# Editing a minibinder against a Bradyrhizobium polyketide cyclase

The target is a polyketide cyclase from Bradyrhizobium.

Target sequence: MERGKVTLEEKPLGATIQRWFPAPPELVYRNWIEAEQIRHWFATDGYEVTGCEIDARPGGKWRVDFRSSTGHVYFERGEFREMVPGKLLALTLTQVDGAHSGPETLITVTFKASRGGTDMTFHQVGYDSSLRRDGNAEGWQECFDKLAARLTSSNVTT

Starting binder sequence: SEEKEAAIKELLKLMKEYDKDGDAEETLEQFLDHPGELLQQNYIAKKFEIKEEELKELVKIIEQ

Predicted starting complex, target first:
């Protein structure tokens, strides 16, 4: 699977990632909102999901906790905004790393059936620096690589 | 402090050795806003090919 195309945006600081997945839009959408799916793909390289609480409804809150092999822990949390199953997902995300809280960002994800799979467009805006945006964009590409691998392999080794 | 300034200069020197995008100085300025954030340290180390332990030691001095 090819990595998605990343477009870096200024004013406001944001990033767009366009990526195709070999699964129907409804399945890709469910991978964003089901805790049992998120545990397998939502962490960057070197991290594991260690906690996942998802209230998957508009206004519902979510939180995912991460830990690295060296003991670094952090979490992300937010609130679901617009949710149109298989088509559109909007949610906020705040990244909390120890005593440091990043800005509240807005993520918008669209899912469109294409070529027997899904063209996903991911957009995140509201970063307070290009360093944070760039690091987050790389982290998302790592996560999307994991998601693509899982969706490509119908029989993930157990 | 003099130690902090020396650590910042050393970090910039390391970042400039592998500054593929030509943004080492701008990146350092942004990094120094919150140098204790490990996620940003991890990204900096990867982007500029800095050894994680070396970056960690410099950050410790910068934050004192």
């Amino acid at each position: 699977m090819e990595r998605g195309k990343v477009t870096l945006e200024e004013k406001p600081l944001g990033a767009t990632i366009q990526r195709w997945f070999p699964a129907p839009p409804e399945l890709v959408y469910r991978n964003w909102i089901e805790a049992e799916q998120i545990r397998h793909w939502f962490a960057t390289d070197g991290y594991e999901v260690t906690g996942c609480e998802i209230d998957a409804r508009p206004g519902g809150k979510w939180r995912v906790d991460f830990r690295s092999s060296t003991g670094h822990v952090y979490f992300e949390r937010g609130e679901f905004r617009e949710m149109v199953p298989g088509k559109l997902l909007a949610l906020t995300l705040t990244q909390v790393d120890g005593a440091h809280s990043g800005p509240e960002t807005l993520i918008t994800v669209t899912f469109k059936a294409s070529r027997g799979g899904t063209d996903m467009t991911f957009h995140q805006v509201g970063y307070d620096s290009s360093l944070r945006r760039d690091g987050n964009a790389e982290g998302w590409q790592e996560c999307f690589d994991k998601l693509a691998a899982r969706l490509t392999s119908s029989n993930v080794t157990t | 402090s003099e130690e902090k300034e020396a650590a910042i200069k050393e970090l910039l020197k390391l970042m400039k050795e592998y500054d593929k995008d030509g943004d080492a100085e701008e990146t350092l300025e942004q990094f120094l806003d919150h140098p204790g954030e490990l996620l940003q340290q991890n990204y900096i180390a990867k982007k500029f090919e800095i050894k994680e332990e070396e970056l960690k030691e410099l950050v410790k001095i910068i934050e004192q």

All structures and outcomes here are computed predictions, and none has been confirmed by experiment.

## 1. His34 to Glu

The first edit changes the binder's His34 to Glu. This loop histidine only grazes the target's His100 and Arg132. With the edit, the design is predicted to roughly match the starting binder, which remains the incumbent, the best design so far.

Glu34 hydrogen-bonds to His100, while the binder's Leu39 loses contact with the target's Tyr47. The gain and loss may cancel.

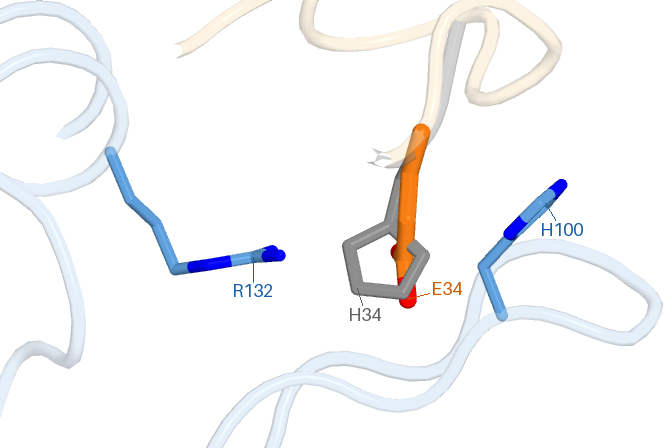
His34 to Glu beside the target's His100 and Arg132, with the old side chain gray, the new one orange and target residues blue. Only one of the repeated predictions is pictured each time, with dashes for its possible hydrogen bonds; only those that persist from model to model count as bonds in the text.

## 2. Glu37 to Lys

The binder's Glu37, in the same loop, rests against the target's His100 and forms a salt bridge with its Arg132. Changing it to Lys is predicted to reduce affinity sharply, so the incumbent stays.

The design has no reliable pose from which to read contacts. Plausibly, reversing the charge turns attraction to Arg132 into repulsion.

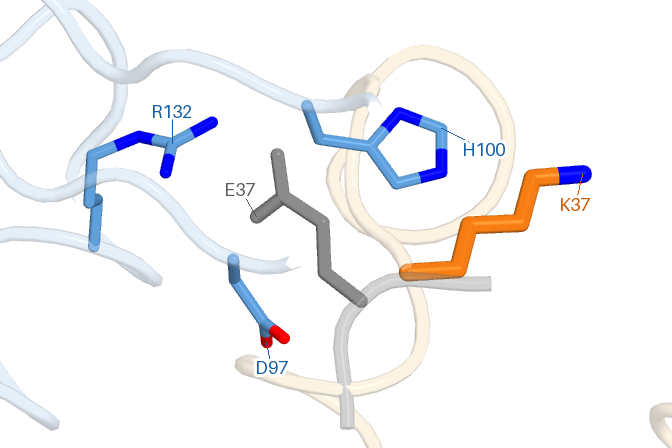
Glu37 to Lys, overlaid on the earlier pose, with the target's Asp97, His100 and Arg132.

## 3. Thr27 to Met

Thr27, in the binder's second helix, only just reaches the target's Leu131. Carrying Met here, the binder is predicted to bind better and becomes the incumbent.

Met27 packs against both Ser130 and Leu131 of the target. The binder's Glu26 also gains a hydrogen bond to Ser130, and its Tyr43 now meets the target's Glu138. A longer, flexible, nonpolar side chain probably covers Leu131 in a way that short threonine cannot.

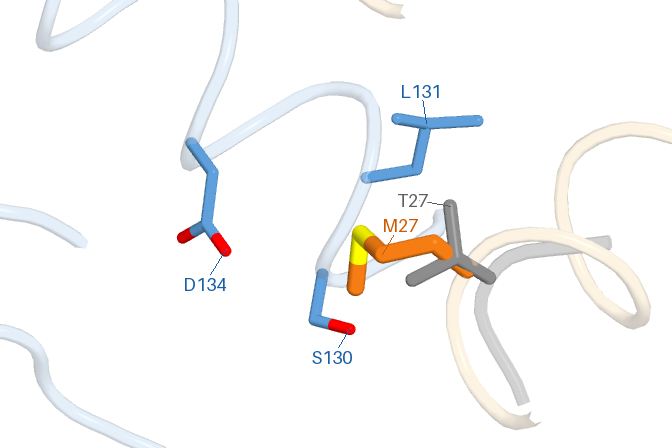
Thr27 to Met near the target's Ser130, Leu131 and Asp134.

## 4. Glu37 to Asn

This edit changes the binder's Glu37, still salt-bridged to the target's Arg132, to the shorter, neutral Asn. Next to the incumbent, the design is predicted to bind far worse, and it is dropped.

The salt bridge is gone, and Asn37 merely brushes the target's Asp97. It seems to offer little in return for what it gives up, though that may not account for so large a fall.

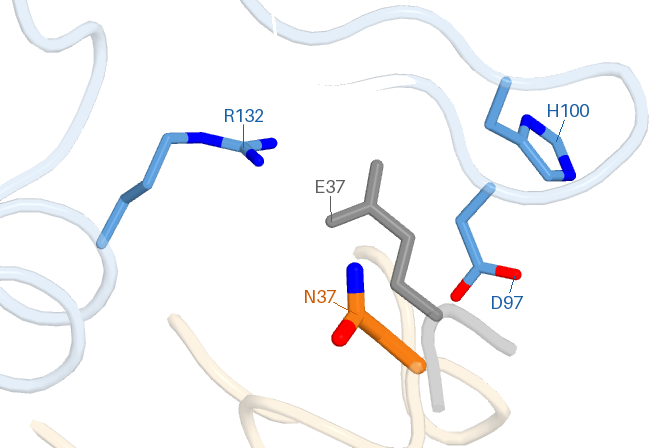
Glu37 to Asn among the target's Asp97, His100 and Arg132.

## 5. Glu26 to Lys and Gln40 to His

Two binder edits come together: Glu26 to Lys in the second helix and Gln40 to His in the third. Glu26 hydrogen-bonds to the target's Ser130, and Gln40 lies against its Leu131. This design is predicted to bind more strongly than the incumbent, and both edits are carried forward.

Lys26 hardly reaches Ser130, and the binder's Gln30 loses a hydrogen bond to that serine's backbone. His40 keeps the contact with Leu131, where a flat ring may fit well. The contacts do not explain the gain, and neither edit can be credited alone.

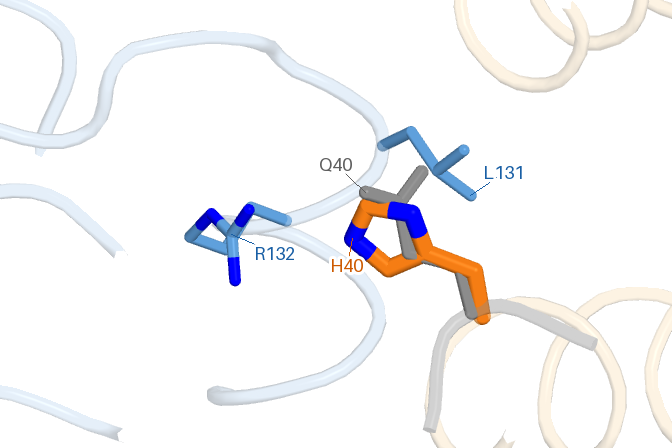
Gln40 to His beside the target's Leu131 and Arg132.

## 6. Leu38 to Ala

Leu38, in the binder's third helix, touches the target's His72 and hydrogen-bonds through its backbone to Asp97. With Ala in its place, predicted affinity stays about level, and the incumbent is kept.

Ala38 preserves both interactions. The backbone bond needs no particular side chain, and the rest of the leucine apparently adds little.

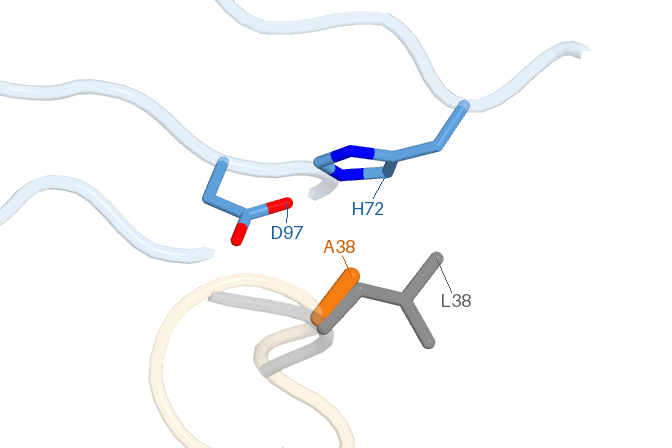
Leu38 to Ala with the target's His72 and Asp97.

## 7. Glu37 to Ser

In the incumbent, the binder's Glu37 contacts the target's His100 and pairs with Arg132, but also sits near the like-charged Asp97. If it changes to Ser, the incumbent is predicted to be outperformed, so this design takes over.

Ser37 keeps only the His100 contact. The binder's His34 gains hydrogen bonds to His100 and the backbone of the target's Ala99, and its Lys46 settles against the target's Glu138. Meanwhile, the binder's Leu38 and Leu39 lose their backbone bonds to Asp97, and its Asn42 loses a hydrogen bond to the target's Tyr47.

Relief of repulsion cannot be the whole reason, since Asn also removes the charge. Serine's small size may let the loop resettle against His100.

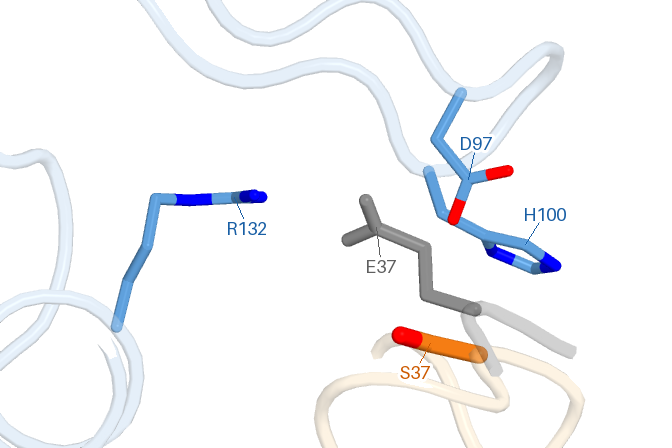
Glu37 to Ser among the target's Asp97, His100 and Arg132.

## 8. Leu39 to Ala

Leu39, in the binder's third helix, nestles among Tyr47, His72, Tyr74 and Gln95 on the target's strands. Shortening it to Ala is predicted to cause a large loss of affinity, and the incumbent stands.

No dependable pose emerges. Leucine probably anchors the helix in this largely aromatic patch, which a methyl group cannot fill. The same edit is tolerated next door at position 38, so neighboring leucines can differ greatly in importance.

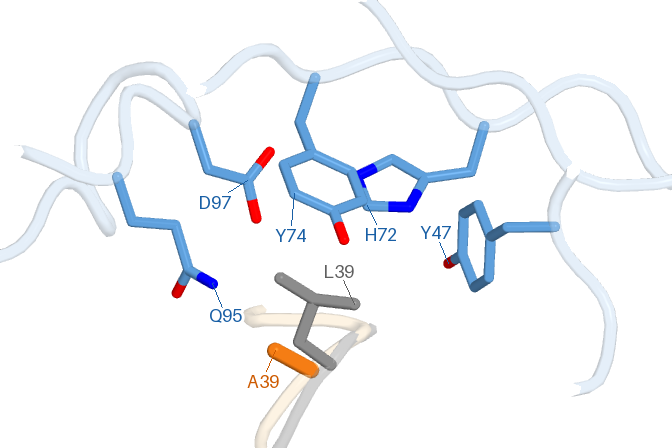
Leu39 to Ala, superimposed on the earlier pose, with the target's Tyr47, His72, Tyr74, Gln95 and Asp97.

## 9. Ile44 to Ala

Ile44, further along the binder's third helix, presses against the target's Leu131. Carrying Ala instead, the binder is expected to bind far worse, so the edit is discarded.

Ala44 scarcely reaches Leu131, and the binder's Gln30 loses its packing there too. Its Leu38 and Leu39 regain backbone bonds to the target's Asp97, but Leu39 leaves Tyr47 and His34 loses its bond to Ala99. Removing nonpolar bulk beside Leu131 seems to unsettle the wider interface.

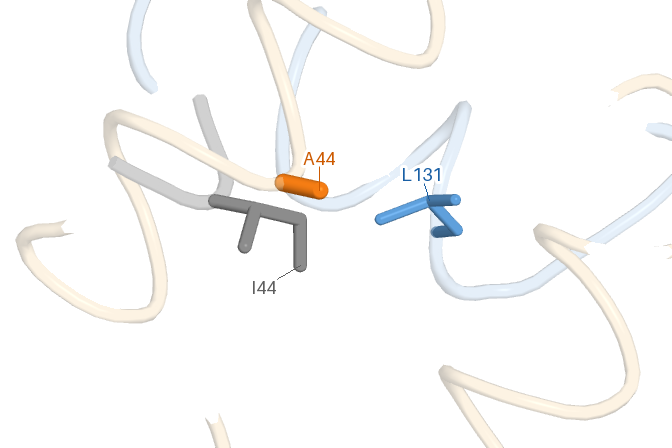
Ile44 to Ala next to the target's Leu131.

## 10. Lys46 to Pro

The binder's Lys46, also in the third helix, forms salt bridges with the target's Glu138 and Glu142. Next to the incumbent, the design with Pro here is predicted to bind worse and is set aside.

The binder adopts a different pose, with Pro46 against the target's Arg132. Proline has no charge to offer the glutamates and tends to disrupt helices, and either could explain the loss.

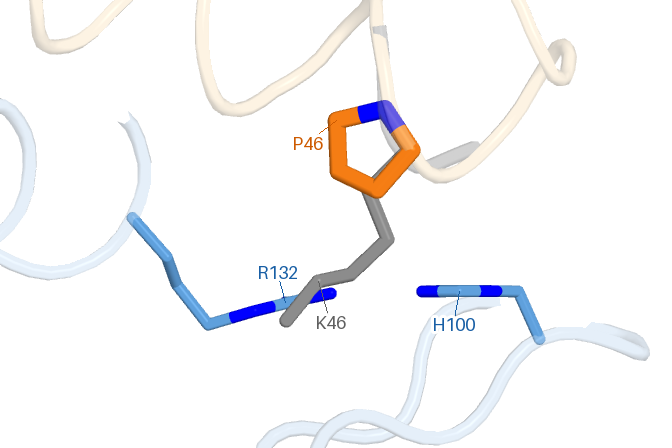
Lys46 to Pro, with the old binder laid onto the new pose, near the target's His100 and Arg132.

## 11. Ser37 to Thr and Tyr43 to Gln

This design changes the binder's Ser37 to Thr and its Tyr43 to Gln. Ser37 touches the target's His100, while Tyr43, in the third helix, spreads across the target's Leu131, Asp134, Gly135 and Glu138. The design is predicted to bind much more weakly, and neither edit is kept.

Its placement on the target is uncertain. Glycine leaves room on a helix surface for a broad ring, so losing the tyrosine may be costly. Threonine's extra methyl could also crowd the loop, and the effects cannot be separated.

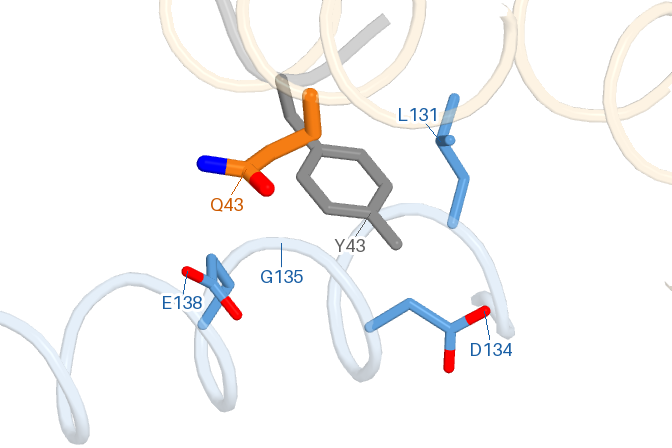
Tyr43 to Gln with the target's Leu131, Asp134, Gly135 and Glu138.

## 12. Ser37 to Leu

Here the binder's Ser37, resting on the target's His100, changes to Leu. Predicted affinity sinks below that of the incumbent, which stays.

Leu37 contacts both Asp97 and His100, and the binder's Asn42 recovers its hydrogen bond to the target's Tyr47. However, the binder's His34 loses its bond to the backbone of Ala99. A bulky, greasy side chain probably suits this polar spot less well than serine, even though it touches more.

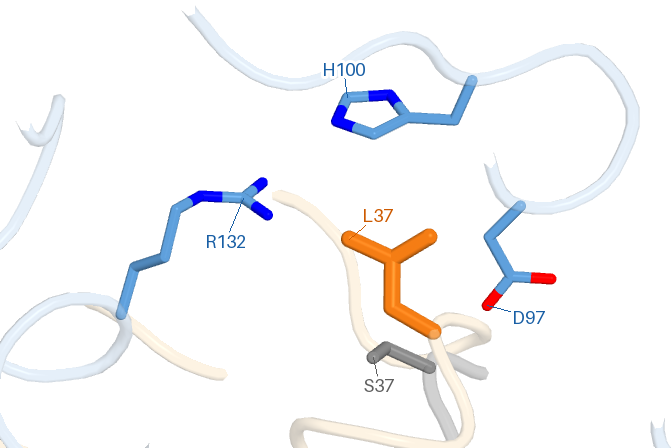
Ser37 to Leu among the target's Asp97, His100 and Arg132.

## 13. Lys26 to Met and Gln30 to Leu

Both edits lie in the binder's second helix: Lys26 to Met and Gln30 to Leu. Lys26 only skims the target's Ser130. Gln30 packs against the target's Ser129 and Leu131 and hydrogen-bonds to Ser130 and the Leu131 backbone. With these edits, the incumbent is predicted to remain the better binder by far.

The design finds no convincing pose. Leucine's side chain cannot form hydrogen bonds, which makes position 30 the likelier cause, but Met26 may contribute.

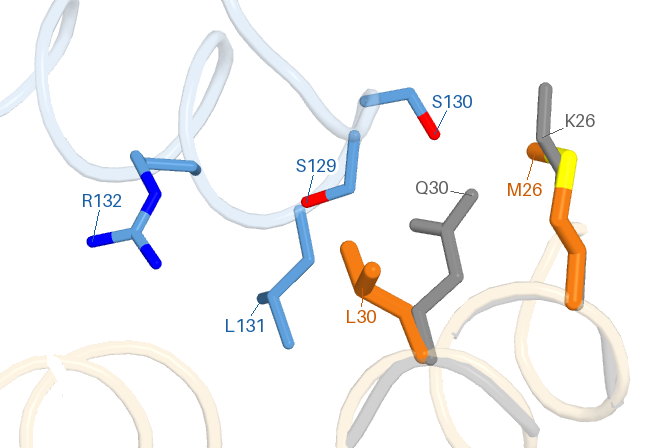
Gln30 to Leu and Lys26 to Met, overlaid on the earlier pose, with the target's Ser129, Ser130, Leu131 and Arg132.

## 14. Met27 to Asn

The binder's Met27 covers the target's Ser130 and Leu131. Changing it to Asn is predicted to reduce affinity, so methionine is retained.

Asn27 makes only glancing contact with Leu131. The binder's Tyr43 shifts from the target's Asp134 and Glu138 toward Arg132, forming hydrogen bonds to Gln95 and Asn136, and its His34 loses the bond to Ala99. As with threonine, a short polar side chain appears to leave Leu131 poorly covered.

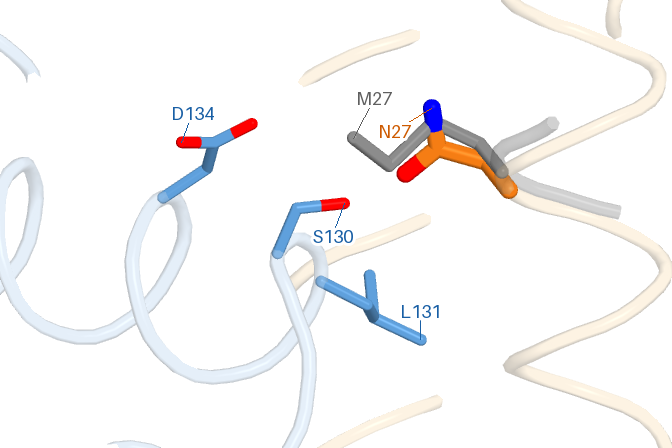
Met27 to Asn near the target's Ser130, Leu131 and Asp134.

## 15. Gln30 to Glu

The binder's Gln30 lies against the target's Ser129 and Leu131, bonding to Ser130 and the Leu131 backbone. Carrying Glu here, the binder is predicted to bind much like the incumbent, which keeps its place.

Glu30 preserves those hydrogen bonds and packs against Ser130 and Leu131. Similar length and an ability to accept hydrogen bonds seem to matter more than charge.

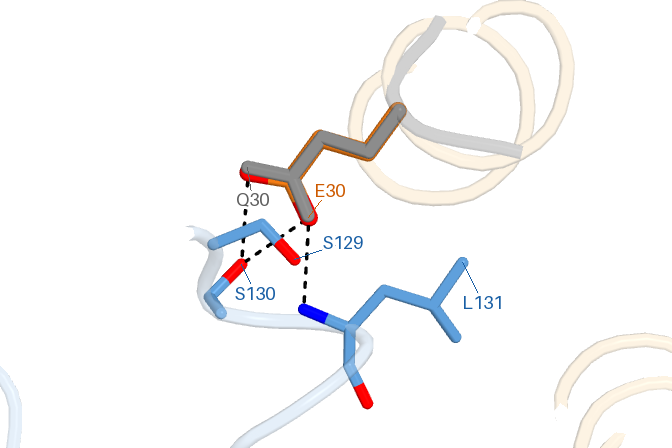
Gln30 to Glu with the target's Ser129, Ser130 and Leu131.

## 16. Lys26 to Gln and Ile44 to Tyr

This design changes the binder's Lys26, at the fringe of the target's Ser130, to Gln, and its Ile44, packed against the target's Leu131, to Tyr. Next to the incumbent, it is predicted to bind far worse, and both edits are dropped.

No pose is trustworthy. Tyrosine may be too large for the space beside Leu131, although the edit at position 26 cannot be ruled out.

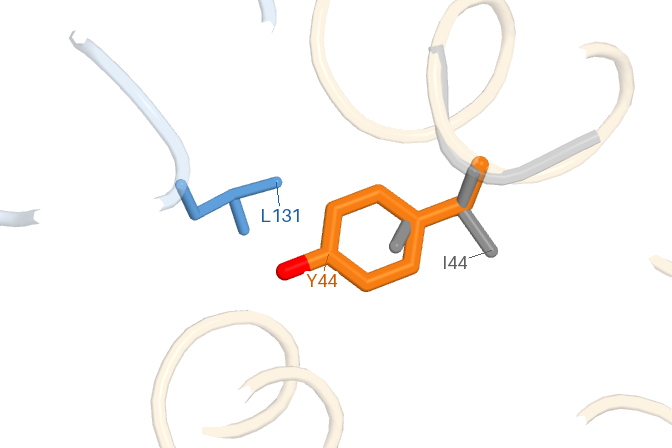
Ile44 to Tyr, superimposed on the earlier pose, beside the target's Leu131.

## 17. Ile44 to Glu

The binder's Ile44, in contact with the target's Leu131, now changes to Glu. This design is predicted to bind much more weakly, leaving the incumbent in place.

Again, the binder has no well-defined pose. Burying a charge against leucine is probably costly. Together with the Ala and Tyr designs, this suggests that the position needs a medium-sized nonpolar side chain.

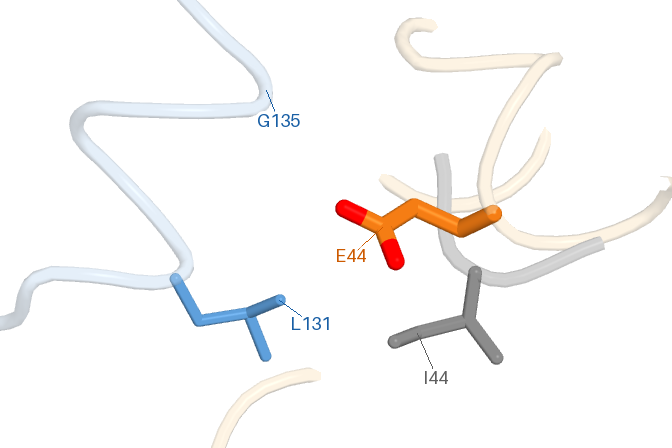
Ile44 to Glu near the target's Leu131 and Gly135.

## The resulting binder

The best design overall is design 7, which carries Glu26 to Lys, Thr27 to Met, Glu37 to Ser and Gln40 to His. It has a confidently modelled interface and is predicted to bind far better than the starting binder.

Final binder sequence: SEEKEAAIKELLKLMKEYDKDGDAEKMLEQFLDHPGSLLHQNYIAKKFEIKEEELKELVKIIEQ

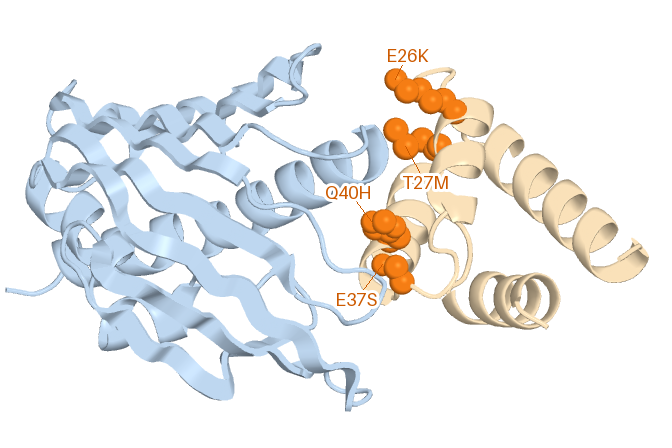
The final complex, with the target pale blue, the binder pale orange and the side chains that differ from the start as orange spheres.

## What this target wants from a binder

The predictions favor enclosing the target's Leu131, here with the binder's Met27, Gln30, Phe31, His40, Tyr43 and Ile44. Position 27 does best with a long nonpolar side chain and position 44 with a medium-sized one. Gln or Glu at position 30 supplies hydrogen bonds to the target's Ser130 and Leu131 backbone. The ring of Tyr43 over the target's Gly135 looks worth keeping, though it is never edited alone.

The predictions also favor the binder's Leu39 in the target's patch of Tyr47, His72, Tyr74 and Gln95, and its Lys46 facing Glu138 and Glu142. Beside the target's His100, small, polar Ser is the preferred residue at binder position 37, while position 38 tolerates Ala and position 34 tolerates Glu in the starting binder.

In the binder, they argue against shrinking Leu39 or Ile44, placing a negative charge at 44, using short polar residues at 27, putting Pro at 46, and choosing Lys, Asn or Leu at 37.